# Fitting a helical minibinder to a Tephritidae RRM domain protein

The chemical problem at this site is that aromatic rings and positive charges sit side by side. The target, an RRM domain-containing protein from Tephritidae, presents phenylalanines among arginine and lysine side chains, so a binder has to cover greasy surface without stranding the charges around it.

Target sequence: MNIYFKAETNPAGWVADQQHQSLIQYRRSPFEFPSTQYESYQENGTKYLKSLKPISDALQDELNACTGEIFLSGIPPEIPAESIAEIAALIGEIYILRYKVTFSGNSRGFAYLQFINPTLMQLAIIRLPALFRQHSLPMIRVRQSRNSSKLLLKKTYCISPQNVYEMLRNLIAFDKLVGREIFPGYFEYQIIFKCNEEAVHARRDLLRTISKFGKNAIVVWDTSSEETNYTKDFVRCENKVKVETEYPTLLVPRGSQYSEPKTAEIGFLEF

Starting binder, 70 residues: NAEIIAEFERQFNVVLQAVIDEMNAEFRARHGGGASLSQIDAFEQELFKTLDDLVDDAAPELKPLLRAAQ

Folding the sequences together gives this model.
């Protein structure tokens, strides 16, 4: 039995009759992806195709933070990860494909893709839809991923920055906390993690207890990109909280001059 | 035991569908069919992330059953 969802908000491309899918052998692409340059493995609900190419520590930190990540959806369940990777490689050299699979290894209809050069994301968003159409995959949608290694905590009315820090420190493990005063007495908080996985776990814990930060408190992904100028001012708190962790590399754009936000200097917030 | 795995997947798909239906209903109530393309994109990616989290939370419990069925 096939379960289908609404096209606009329905992940129908990945939800299929699992009984039939679990009995079908994984079929390799007619053009096998070059496995000598890539590591292939599955962990839980994700099949990974990851480049073995050495890269600098700075670039590695950017990629760990999901810089230039592309979201692919509408992938038909029968299409193997290697076929997607082959088509995407026409844009540029792939760093990682995170291909979402069922427990039996069939496509769940979505994936996340990063190129070794993260700036290729914008080109890929423009060009990949046509490349997929040329390979008889017109249903695949290509968007900028909203994943990041940063969260924004908002609407923490009547709670001081020091109390927010203390509450967060007791609840989640984060790398850096940056407070920004939006108007007198009201702050919004950027919570920075070393990688997306840490941010995902922290977000889960934070959502379970979000009401402790105020009845209207919300947490959202901070998905600022290189093309979206981050122009919000950060205001240094009067009661500094020290931060003993280093900035993630994604705060220093590759090949660009580092720009300190007015209130984003982590060394001015004492912990 | 292939039948045990198939029954677990069937039951798990019911849970996934219930989450999808609930999130779709909340989105429709919030926007009344007037959502922007940016709002639809954000919702779609949050939905997929939520479903992905459910799969990842269930996968360690299922691994022993999958290995036994092989």
């Amino acid at each position: 039995m096939n379960i289908y969802f609404k096209a606009e908000t329905n992940p129908a491309g990945w939800v299929a009759d699992q009984q039939h899918q679990s009995l079908i052998q994984y079929r390799r692409s007619p053009f096998e992806f070059p496995s000598t340059q890539y590591e292939s493995y599955q962990e839980n609900g994700t099949k990974y195709l990851k480049s073995l190419k050495p890269i600098s520590d700075a670039l590695q930190d950017e990629l760990n933070a999901c810089t230039g990540e592309i979201f692919l959806s509408g992938i038909p369940p029968e299409i193997p990860a290697e076929s997607i990777a082959e088509i995407a490689a026409l844009i540029g050299e792939i760093y990682i494909l995170r291909y979402k699979v069922t427990f039996s290894g069939n496509s769940r209809g979505f994936a996340y893709l990063q190129f070794i050069n993260p700036t290729l994301m914008q080109l890929a968003i423009i060009r990949l839809p046509a490349l997929f159409r040329q390979h008889s995959l017109p249903m695949i949608r290509v968007r900028q991923s909203r994943n990041s290694s940063k969260l924004l905590l908002k609407k923490t009315y009547c709670i001081s920055p020091q109390n927010v820090y203390e509450m967060l420190r007791n609840l989640i493990a984060f790398d850096k906390l940056v407070g920004r005063e939006i108007f007198p007495g009201y702050f919004e908080y950027q919570i920075i993690f070393k990688c997306n996985e840490e941010a995902v776990h922290a977000r889960r814990d934070l959502l379970r207890t979000i009401s402790k930060f105020g009845k209207n408190a919300i947490v959202v992904w901070d998905t600022s990109s290189e093309e979206t100028n981050y122009t919000k001012d950060f205001v240094r708190c009067e009661n500094k909280v020290k931060v003993e962790t280093e900035y993630p590399t994604l705060l220093v754009p590759r090949g660009s001059q580092y720009s300190e936000p007015k209130t984003a200097e982590i060394g001015f917030l004492e912990f | 035991n292939a039948e045990i795995i198939a029954e677990f997947e069937r039951q798990f798909n019911v849970v996934l569908q219930a989450v999808i239906d609930e999130m779709n209903a909340e989105f429709r109530a919030r926007h009344g069919g007037g959502a922007s393309l940016s709002q639809i994109d954000a919702f779609e990616q949050e939905l997929f992330k939520t479903l992905d989290d459910l799969v990842d939370d269930a996968a360690p419990e299922l691994k022993p059953l999958l290995r036994a069925a092989q």

The structures and binding effects below come from a prediction model, so treat them as plausible estimates and not as measurements. Each trial is made on the baseline, meaning the best design so far, and compared with it. All substitutions are in the binder.

## The target loop around Phe103

Trial 1 is Val55Arg, in the binder's second helix, where valine rests against the target's Phe103 and Arg108. Predicted binding is essentially unchanged, and the baseline stays. In a shifted pose, the arginine keeps those neighbours, adds target Gly45 and Thr102, and hydrogen-bonds to the backbone of Val101 and Thr102. Its positive charge lies near Arg108, which may cancel the gains.

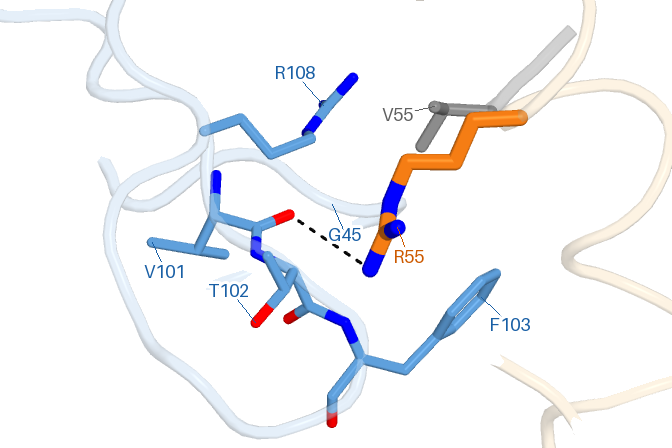
Val55Arg near target Gly45, Val101, Thr102, Phe103 and Arg108, with the old binder laid onto the new pose (old side chain gray, new one orange, target blue). These views use one predicted model apiece and draw its polar contacts as dashes; some don't hold up in repeat predictions, and the text doesn't count them.

Trial 2 combines Glu9Tyr/Glu44Thr. Glu9, in the first helix, touches target Phe103 and hydrogen-bonds to Ser104. Glu44, in the second, touches target Phe71, hydrogen-bonds to Ser73 and forms a salt bridge with Arg141. Predicted binding is sharply reduced, and the model finds no reliable placement for the binder. Losing carboxylates at separate polar anchors could explain this, but the blame cannot be divided.

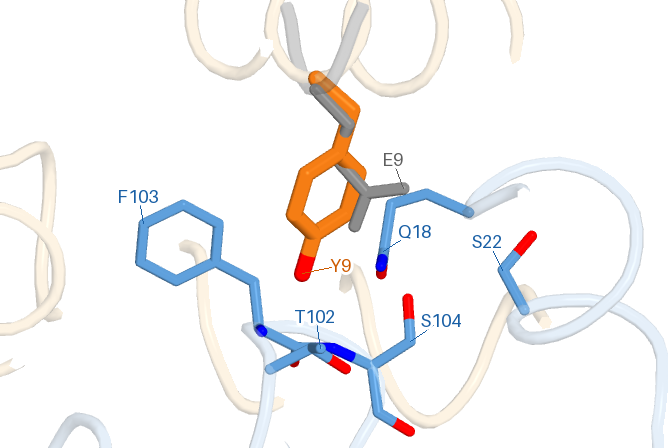
Glu9Tyr near target Thr102, Phe103 and Ser104, with the variant laid onto the earlier design's pose.

## The second helix and the target's strands

Trial 3 is Asn24Thr/Phe48Arg. Asn24, in the first helix, only grazes target Thr9, while Phe48 nestles among target Trp14, Phe71, Ser73 and Phe110. The pair greatly reduces predicted binding and leaves the pose uncertain. Putting a charge into an aromatic patch on an already basic surface is the likelier cause, although neither substitution is tested alone.

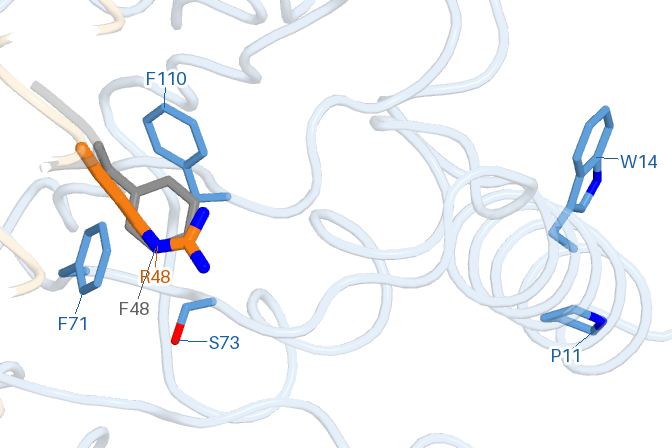
Phe48Arg with target Trp14, Phe71, Ser73 and Phe110.

Trial 4 makes Gln45Tyr/Asp52Leu. Gln45 lies against target Phe71 and Arg146 and hydrogen-bonds to the backbone of Gln144 and Arg146. Asp52 contacts target Phe110 and pairs with Lys100 and Arg108. Here predicted binding falls steeply, with no dependable pose to inspect. Tyrosine cannot reproduce the amide's bonding geometry and leucine cannot form salt bridges, so either could be responsible.

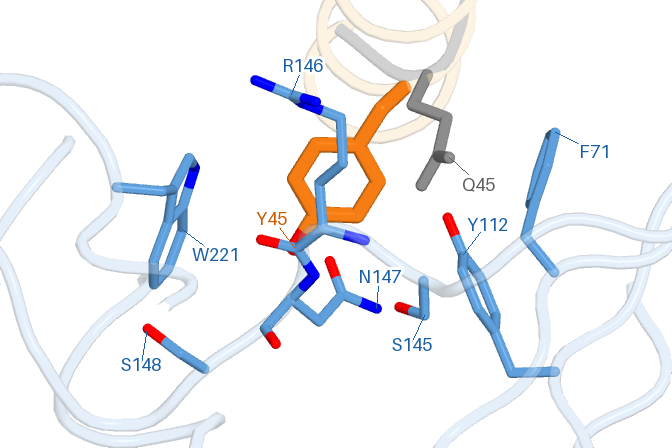
Gln45Tyr near target Phe71, Tyr112, Arg146 and Asn147, with the variant laid onto the earlier design's pose.

Trial 5, Glu44Asp/Gln45Phe, shortens the acid that reaches target Ser73 and Arg141 and replaces the amide that holds the target backbone. Predicted binding is reduced. As the binder shifts, Asp44 pairs with target Arg141 and Arg143 but loses Ser73 and Phe71. Phe45 meets target Phe71, Tyr112 and Ser145 through Asn147, without the backbone hydrogen bonds. The added packing apparently fails to repay the lost polar contacts, though the two effects cannot be separated.

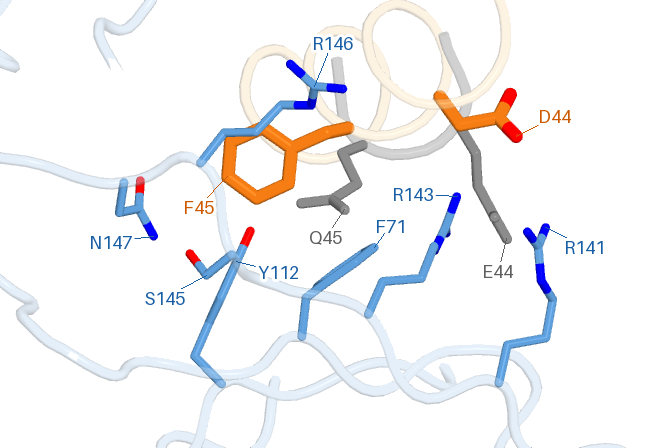
Glu44Asp/Gln45Phe with target Phe71, Tyr112, Arg141, Arg143 and Arg146.

## Both helices around Phe103

Trial 6 is Glu9Asp alone, shortening the side chain that touches target Phe103 and bonds to Ser104. This improves predicted binding, and the variant becomes the baseline. Asp9 keeps those contacts, adds Thr102, and hydrogen-bonds to the backbone of Phe103 and Ser104. The shorter side chain probably holds its carboxylate where the loop's backbone NH groups can reach it. The pose adjusts too: binder Ile5 gains target Phe103 and Ser104, while binder Phe48, Val55 and Leu66 lose Trp14, Arg108 and Phe103, respectively.

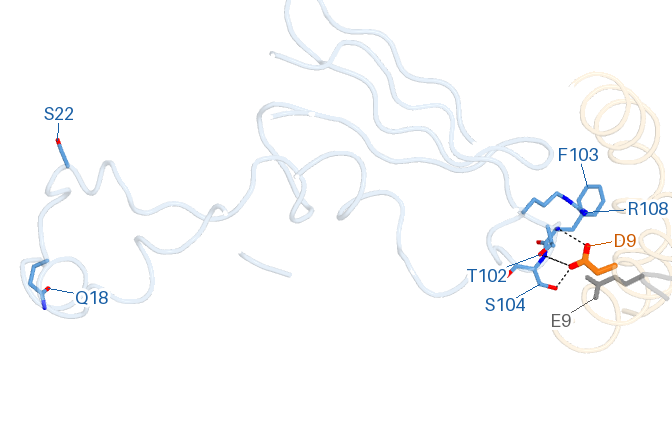
Glu9Asp with target Thr102, Phe103, Ser104 and Arg108.

Trial 7 repeats Val55Arg on the Asp9 baseline, where the valine touches only target Phe103. This time predicted binding is reduced. Arg55 contacts target Gly45 and Phe103 and again sits near Arg108, but lacks the backbone hydrogen bonds of trial 1. The shift also pulls binder Phe8 and Ala59 off Phe103. The charge repulsion now seems to go uncompensated, a reminder that a substitution's effect depends on its background.

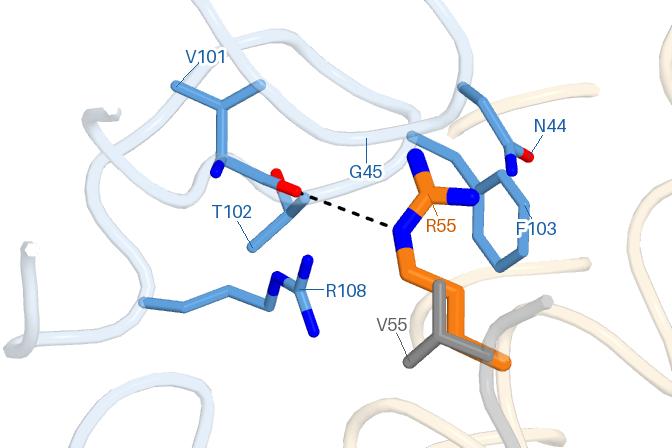
Val55Arg near target Gly45, Phe103 and Arg108, with the old binder laid onto the new pose.

Trial 8, Leu62Val, trims a second-helix residue that leans on target Phe103. The result is a drop in predicted binding. Valine still touches the ring in a shifted pose, so the contacts alone do not explain it. A shorter, beta-branched side chain may fill the space less well, and it is generally less comfortable in a helix.

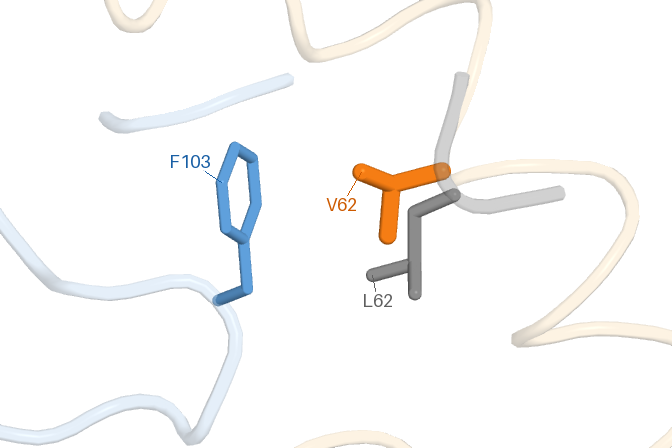
Leu62Val beside target Phe103, with the old binder laid onto the new pose.

Trial 9, Phe8Trp, enlarges a first-helix ring that also meets target Phe103. Predicted binding is reduced by a wide margin. The binder moves, and Trp8 makes no consistent contact with the target. The indole is plausibly too bulky for the space the phenyl ring occupies.

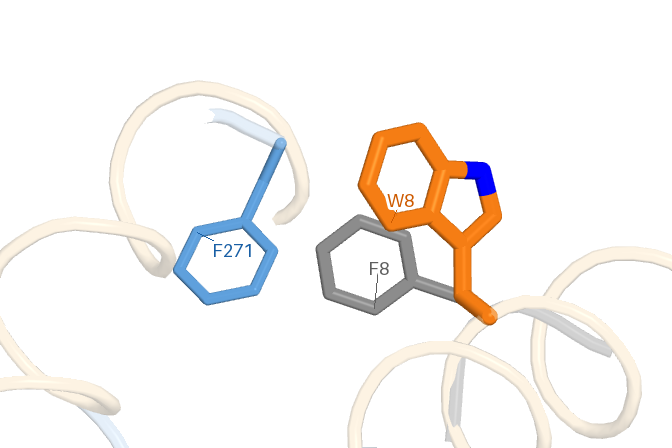
Phe8Trp and target Phe271, with the old binder laid onto the new pose.

Trial 10 is Ala59Leu, where the second helix brings a methyl group up to target Asn44 and Phe103. The model predicts reduced binding. Leucine has the same partners, but the pose changes. The contacts reveal no clear cause, though extra bulk may nudge the helix from its preferred position.

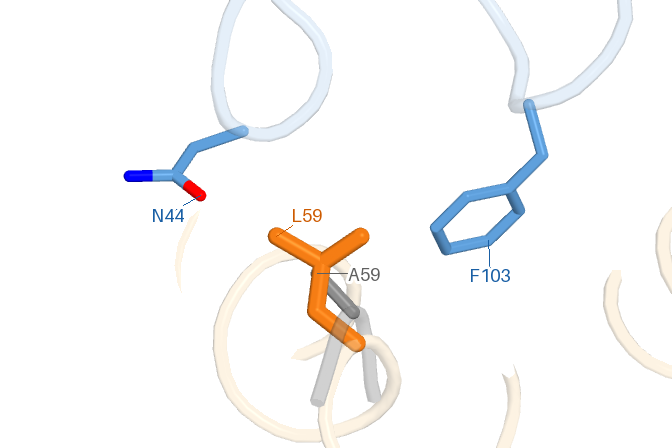
Ala59Leu with target Asn44 and Phe103.

## The basic edges of the site

Trial 11 joins Ser38Glu/Val55Arg. Ser38, early in the second helix, just brushes target Arg146, and Val55 sits on Phe103. Together they reduce predicted binding. Glu38 remains a marginal contact, with no salt bridge. Arg55 touches target Gly45 and Phe103 and bonds to the Asn44 backbone, yet is still close to Arg108, and the shifted binder loses packing at Ile5, Asp9 and Asp52. Given trial 7, the arginine is the likelier culprit.

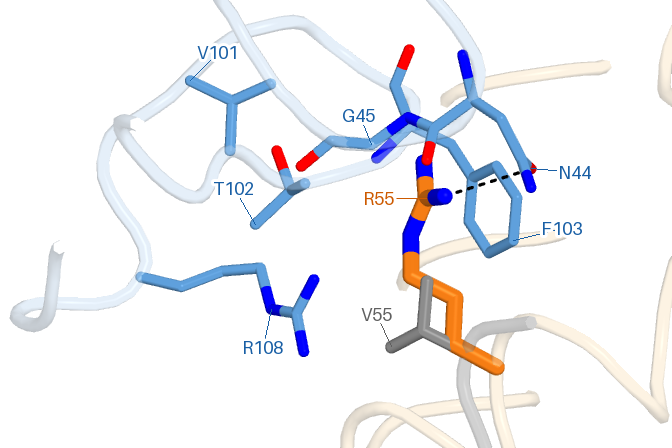
Val55Arg with target Asn44, Gly45, Phe103 and Arg108.

Trial 12, Glu44Gln, removes the charge from a side chain that pairs with target Arg141 and Arg143 in this baseline. Predicted binding goes down. The pose shifts and Gln44 holds no lasting target contact. Because glutamine is almost the same size as glutamate, this is good evidence that the charge itself matters.

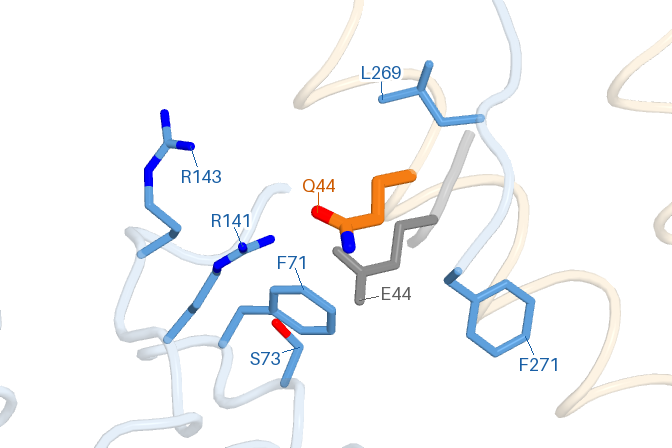
Glu44Gln with target Phe71, Ser73, Arg141 and Arg143.

Trial 13 is Ser38Glu/Lys49Arg. Ser38 again only skims target Arg146, while Lys49, further along the helix, lies against target Trp221. Predicted binding is improved, and both substitutions enter the baseline. In the adjusted pose, Glu38 forms a salt bridge with Arg146 and Arg49 hydrogen-bonds to target Asn147, although binder Asp52 loses packing against Lys100 and Phe110. The new polar contacts probably secure this loop, but neither substitution can take sole credit, and Glu38 makes no such bridge in trial 11.

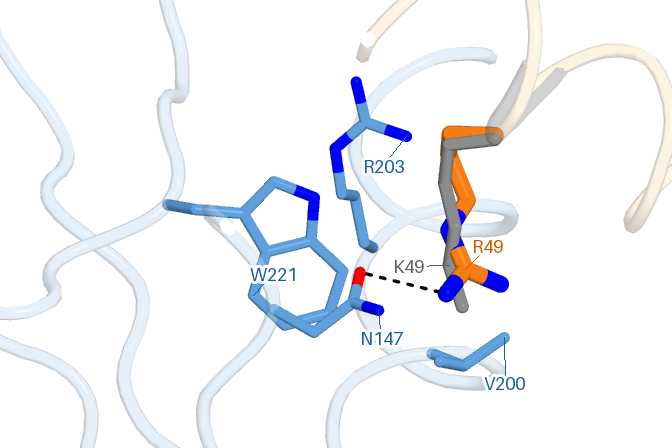
Lys49Arg near target Asn147, Val200, Arg203 and Trp221, with the old binder laid onto the new pose.

## The first helix and the connecting loop

Trial 14 makes Phe8Tyr/Gly33Asp. Phe8 contacts target Phe103, whereas Gly33, in the loop between the binder's helices, has no regular target partner. Predicted binding is reduced. Tyr8 keeps Phe103 and Asp33 finds no stable contact. The shift adds some contacts elsewhere but separates binder Ala59 from Phe103 and Leu51 from target Arg108. The hydroxyl may disturb a snug fit, or the loop may need glycine's flexibility.

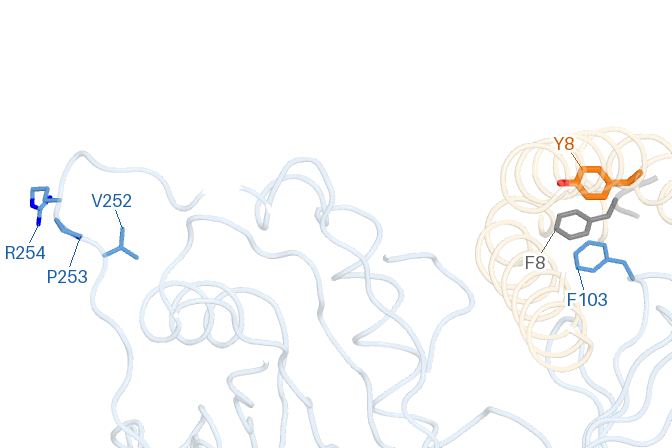
Phe8Tyr with target Phe103, Val252, Pro253 and Arg254.

## The interface as a whole

The best design comes from trial 13 and carries Glu9Asp/Ser38Glu/Lys49Arg. Its predicted binding is greatly improved over the start, and its interface is modelled with confidence.

Final sequence: NAEIIAEFDRQFNVVLQAVIDEMNAEFRARHGGGASLEQIDAFEQELFRTLDDLVDDAAPELKPLLRAAQ

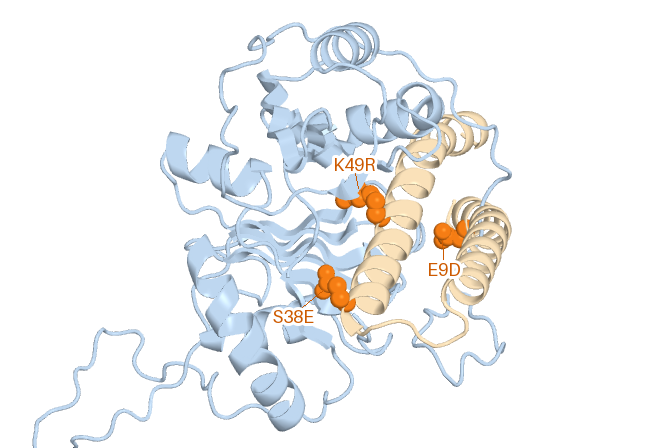
The final complex, with the target pale blue, the binder pale orange and side chains that differ from the start as orange spheres.

The predictions favor a closely fitted hydrophobic pocket for target Phe103, built from binder Ile5, Phe8, Phe12, Val55, Ala59 and Leu62, with the short acid Asp9 bonding to that loop's backbone. They disfavor tryptophan at binder position 8, leucine at 59 and valine at 62. Arginine at 55, near target Arg108, is neutral at best.

Across the target's strands, the preferred models keep an aromatic Phe48 on target Phe71 and Phe110, a negative charge at binder position 44 for Arg141, and the Gln45 amide on the backbone of Gln144 and Arg146. The evidence for positions 45 and 48 comes only from paired substitutions.

Around the edge, they favor acids facing the target's bases: binder Glu38 and Asp41 at Arg146, Glu46 at Arg203, Asp52 at Lys100 and Asp57 at Arg204, although Asp41, Glu46 and Asp57 are never varied. Binder Arg49, introduced together with Glu38, supplies a hydrogen bond to target Asn147. Overall, the predictions argue against trading these polar anchors for hydrophobic bulk or resizing the pocket around Phe103.